# Editing a nanobody against a HicB-like antitoxin

## The starting interface

The target was a bacterial HicB-like antitoxin domain-containing protein, and the binder was a nanobody. All structures and binding effects reported here came from prediction rather than measurement.

Target sequence: MKFKAVIRKGEDFGYVAEVPSLPGCVSQGDSIRKAIANIKEAIGLYIEDMKPEEIKKAADSKTELYEIAV

Starting nanobody: QVQLVESGGGLVQAGGSLTLSCVASGRTSSLDAMGWFRQAPGKEREFVAAIILGSGFTNYADSVKGRFTISRDDAKNTVYLQMNSLKPEETAVYYCAAAKRVKILNRPRYYDYWGQGTQVTVSS

Residues are numbered sequentially along each chain, without an antibody numbering scheme.

The binder's CDR3 loop lay between a target strand and helix. Binder K103 and L105 made backbone hydrogen bonds to target V26 and G24, while binder I104 and Y110 rested against the helix at L45. Salt bridges joined binder K103 to target E41, and binder R107 and R109 to target D49. CDR2 covered the target's sheet, with binder F57 over R8, V16, E18 and V26. In CDR1, binder D32 hydrogen-bonded to target Q28.

## Between the target's sheet and helix

The first candidate combined I52L and K103V. Binder I52 had touched target V26, and K103 had contacted target V26, E41 and L45. With these edits, predicted affinity stayed about where it was, so neither was kept. L52 lay against target Q28, and V103 against A42 and L45. Position 103 lost its backbone bond and salt bridge, perhaps offset by new hydrogen bonds from binder S55 to target Q28.

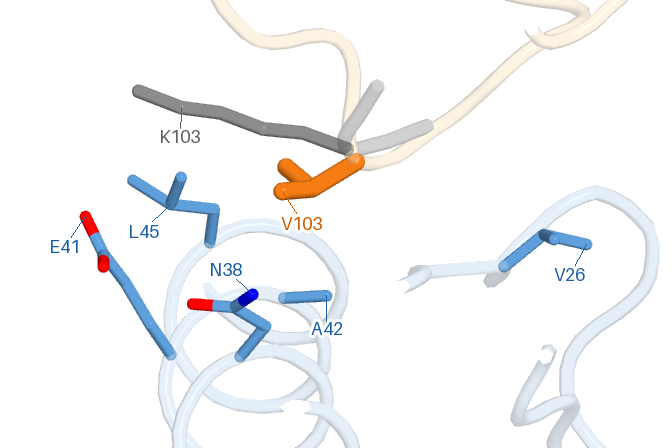
K103V beside target V26, E41, A42 and L45, with the old side chain gray, the new one orange and target residues blue. Dashes in these pictures mark polar contacts in a single prediction; only those that persist from model to model count as bonds in the text.

Next came L53K, at a position without lasting target contact, and K103F, which again removed the partner of target E41. The pair left predicted affinity essentially as it was and was set aside. K53 found no steady partner. F103 kept the backbone bond to target V26 and leaned on E41, A42 and L45, suggesting that nonpolar contact could stand in for the charge.

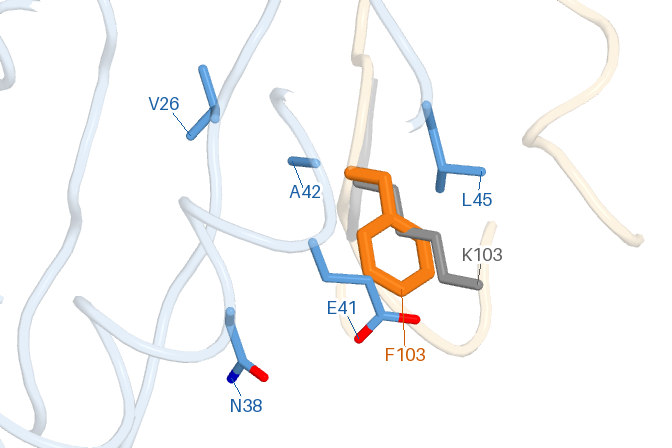
K103F with target V26, E41, A42 and L45.

G54N replaced a CDR2 glycine that only grazed target D12 and F13. This form was predicted to grip the target about as tightly, and the starting design stayed in place. N54 brushed the same residues and Q28, apparently too lightly to matter.

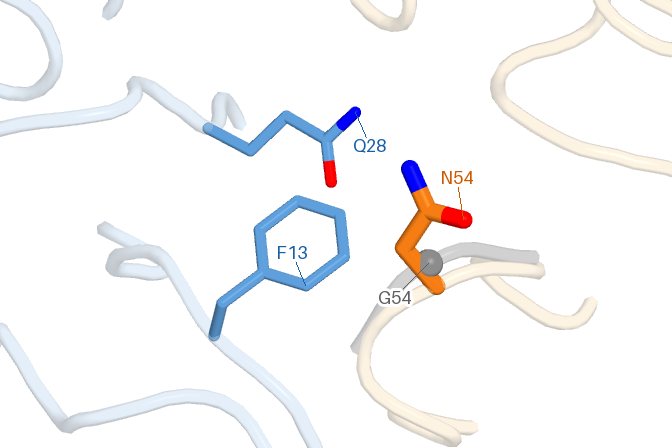
G54N near target F13 and Q28.

## The CDR3 tip and the CDR2 turn

G54Q changed that glycine together with I104L, whose isoleucine had nestled against target L45 and Y46. The computed verdict was a loss, and both edits were dropped. The binder could not be placed reliably, so contacts offered no explanation, and either edit could have been responsible.

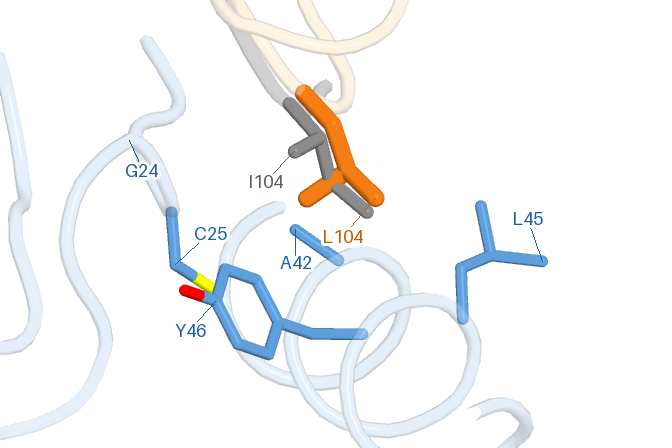
I104L with target G24, A42, L45 and Y46.

I104Y was tried alone at the same contact with target L45 and Y46. Predicted affinity fell, and the isoleucine stayed. The binding arrangement was again uncertain. A bulky ring with a hydroxyl may have fitted poorly where a compact, branched side chain had sat.

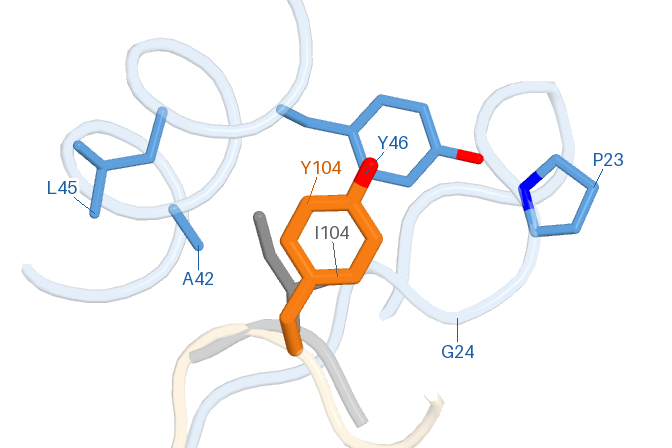
I104Y among target P23, G24, L45 and Y46.

L105Y altered the residue that bonded to the backbone of target G24 and lay against V26. It improved predicted affinity, giving the best design so far. Y105 kept both contacts and added packing against G24. Glycine has no side chain, so it plausibly offered a flat surface for the ring. Elsewhere, binder S55 gained a hydrogen bond to target Q28, while binder V102 lost its packing and R107 its bond to the target Y46 backbone.

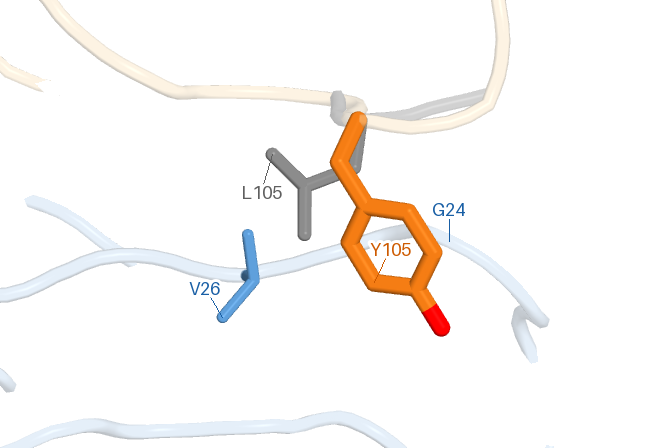
L105Y with target G24 and V26.

On the Y105 design, S55N was paired with I104Y. Binder S55 had hydrogen-bonded to target E11 and Q28, and I104 had touched target L45 and Y46. This form was predicted to grip far less tightly and was discarded. No dependable model of the complex emerged. I104Y had already been unfavorable alone, but the share due to S55N was unknown.

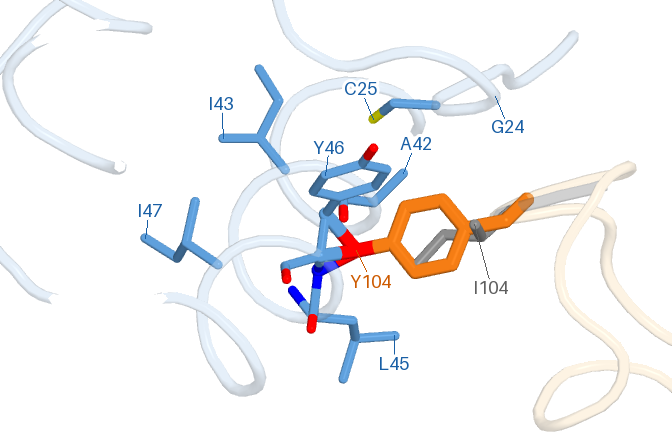
I104Y with target G24, A42, L45 and Y46.

## The CDR2 turn and the charged flanks of CDR3

G54R and R109Y replaced a glycine skimming target F13 and Q28 and an arginine paired with target D49. The prediction was a loss, and neither was retained. R54 only brushed Q28, Y109 made no lasting contact, and binder S55 lost its bond to Q28. The pair seemed to surrender polar interactions for nothing in return.

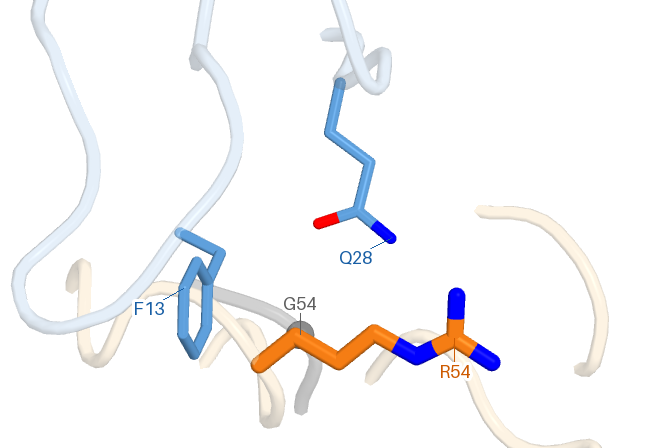
G54R near target F13 and Q28.

Another candidate carried S55Y and R107L. The serine had bonded to target E11 and Q28, while the arginine had lain along target Y46 and paired with D49. With both edits, modelled affinity fell, and they were dropped. Y55 spread over target F13, G14, V16 and Q28, but L107 had no steady partner, and binder I104 and Y110 lost contact with target L45. Loosening at the helix may have outweighed the added sheet contact.

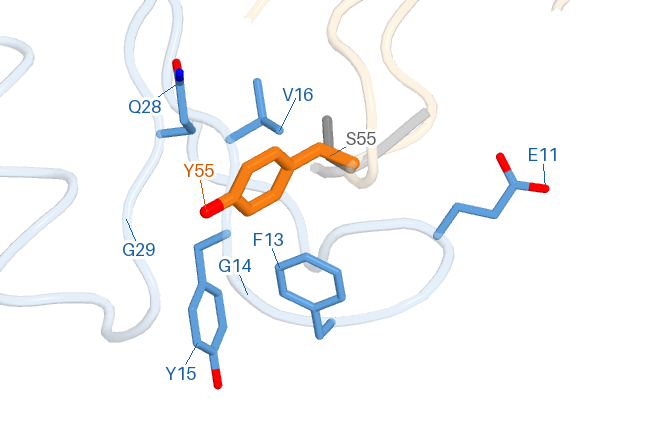
S55Y with target E11, F13, G14, V16 and Q28.

K103A trimmed a lysine that, in the best design so far, bonded to the target V26 backbone and touched L45, without its earlier salt bridge. The edit left predicted affinity about as it was and was not adopted. A103 kept the backbone bond and touched target A42. As with valine and phenylalanine, side-chain identity seemed to matter little here.

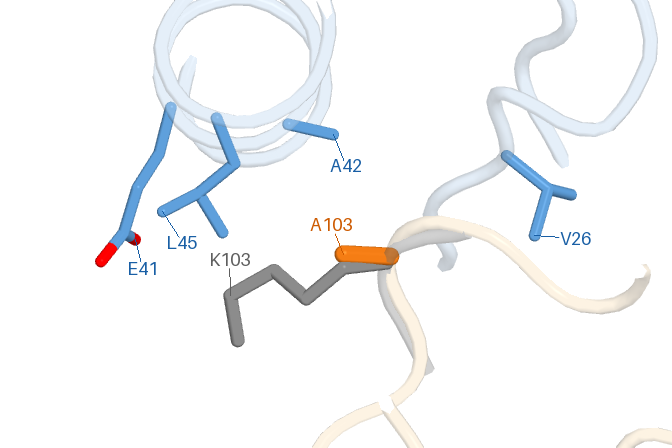
K103A with target V26, E41, A42 and L45.

R101K and R107K exchanged two arginines for lysines. Binder R101 had hydrogen-bonded to target N38 and paired with E41, and R107 had engaged target Y46 and D49. The double-lysine form was predicted to hold about as tightly and was not kept. K101 preserved both interactions, whereas K107 lost steady contact. The contacts did not explain why that cost so little.

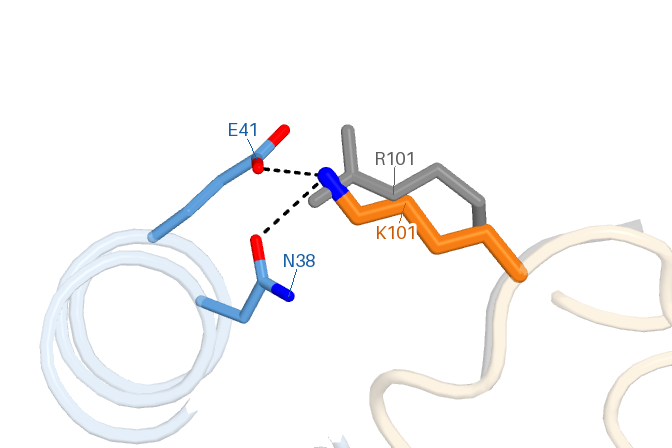
R101K with target N38 and E41.

## CDR2 across the target's sheet

F57E and N106D introduced two acids. Binder F57 had covered target R8 and V16, and N106 had bonded to the target P23 backbone. The computed verdict was a loss, so both were rejected. E57 formed a salt bridge with target R8 but sat near the like-charged E18. D106 lost the hydrogen bond, as expected of a side chain that normally cannot donate one. Either change could have contributed.

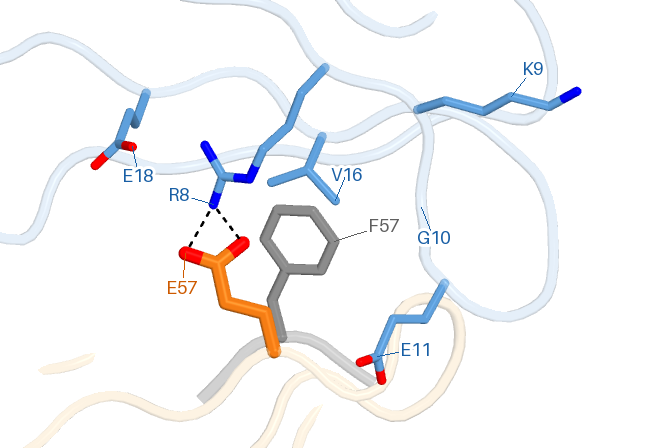
F57E with target R8, V16 and E18.

G54T and S55F replaced the glycine near target F13 and Q28 and the serine bonded to target E11 and Q28. Predicted affinity dropped, and the pair was abandoned. T54 hydrogen-bonded to Q28, and F55 lay over target R8, K9, G10 and V16, but both of the serine's bonds disappeared. The ring may have displaced the turn.

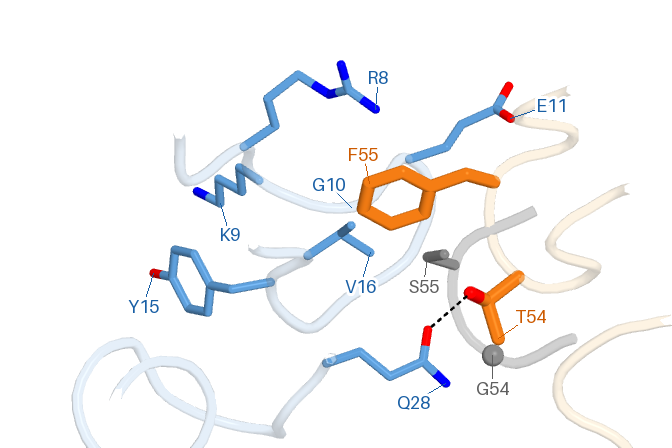
S55F and G54T with target R8, K9, G10, V16 and Q28.

G56L, at a glycine that grazed target E11, came with I104L at the contact with target L45 and Y46. Together they sharply weakened predicted affinity and were discarded. The complex was too uncertain to interpret. Both candidates containing I104L had fared poorly, although the turn might also have needed its flexible G56.

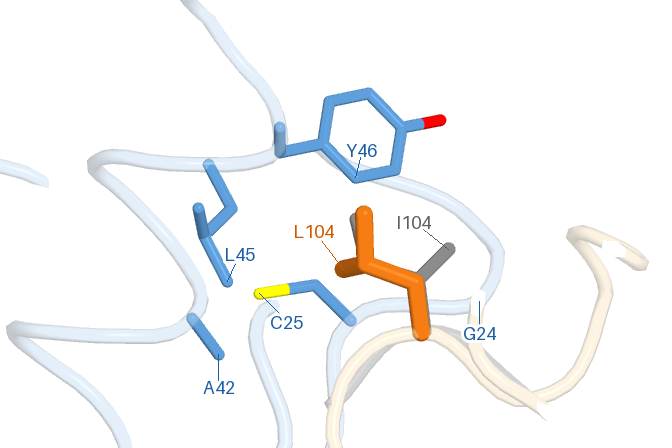
I104L with target G24, A42, L45 and Y46.

F57L removed the ring over target R8 and V16. This form was predicted to grip about as tightly, and F57 was retained. L57 touched target E18, while binder S55 picked up contact with target V16 and lost its bond to Q28. A smaller nonpolar side chain apparently sufficed.

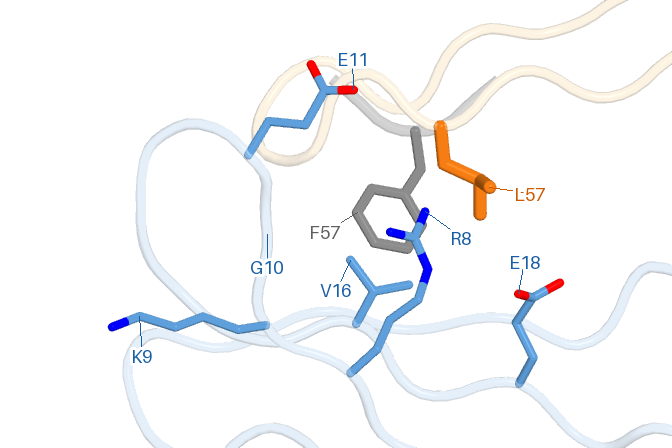
F57L with target R8, V16 and E18.

N59Y, at a position with no steady target contact, was combined with R101K at the link to target N38 and E41. The computed verdict was a large gain, and this became the best design so far. Y59 hydrogen-bonded to target R8 and E18 and lay against E18. K101 kept the arginine's interactions and added packing against N38. Tyrosine's longer reach was the likelier cause, since R101K had appeared in a neutral pair, but neither edit was tested alone.

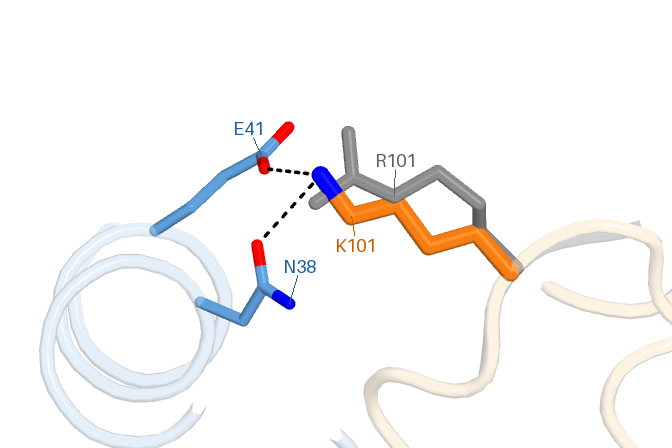
R101K with target N38 and E41.

G54A and S55Q were made on that design, where G54 skimmed target F13 and Q28, and S55 bonded to Q28 through backbone and side chain. With these edits, predicted affinity rose, and both were carried forward. A54 only brushed F13. Q55 stretched across target G10, G14, Y15 and V16, hydrogen-bonding to the Y15 backbone and to Q28. Glutamine's mix of reach and polarity plausibly suited this patch, though its effect was not separated from that of G54A.

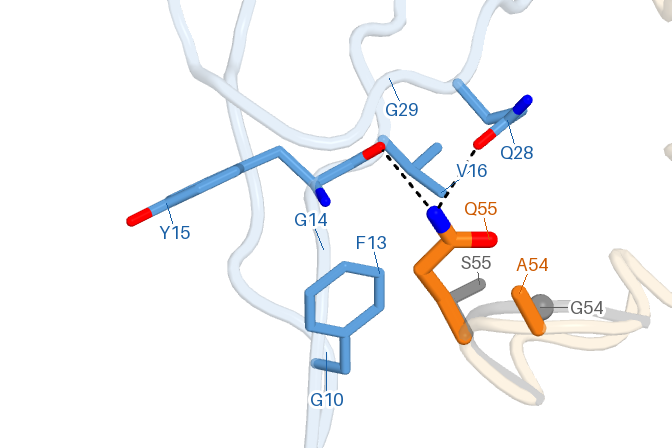
S55Q and G54A with target G10, F13, Y15, V16 and Q28.

## What the target wants from a binder

The best design overall carried G54A, S55Q, N59Y, R101K and L105Y. It was predicted to bind far better than the start, with a confidently modelled interface.

Final nanobody: QVQLVESGGGLVQAGGSLTLSCVASGRTSSLDAMGWFRQAPGKEREFVAAIILAQGFTYYADSVKGRFTISRDDAKNTVYLQMNSLKPEETAVYYCAAAKKVKIYNRPRYYDYWGQGTQVTVSS

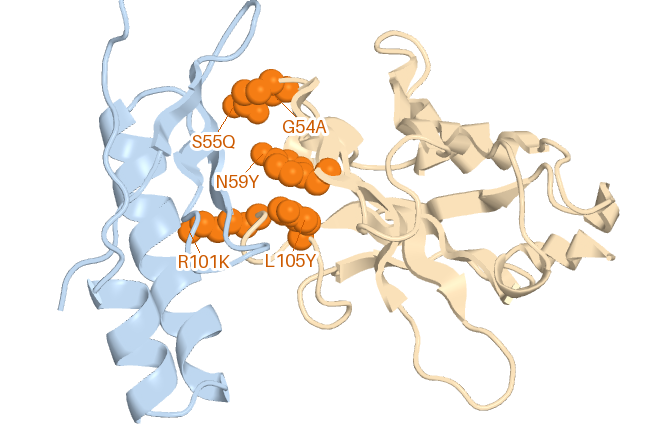
The final complex, with the target pale blue, the binder pale orange and side chains that differ from the start as orange spheres.

The predictions favored a CDR3 with backbone bonds to target G24 and V26, isoleucine at binder 104 against target L45 and Y46, and tyrosine at 105 over target G24 and V26. The best design also had a positive charge at 101 for target E41, a hydrogen-bond donor at 106 for target P23, and arginine at 107 near target D49, although lysine was tolerated there. Position 103 accepted varied side chains.

In CDR2, the predictions favored glutamine at 55 for target Y15 and Q28, beside a small residue at 54. They also favored a nonpolar side chain at 57 and tyrosine at 59 reaching target E18.

The clearest edit to avoid was I104Y. Evidence from paired edits also argued against leucine at 104 or 56, rings at 55, acids at 57 and 106, and uncharged replacements for the arginines facing target D49. Extra contact alone did not ensure better predicted binding, and the favored edits added it while keeping the main CDR3 anchors in place.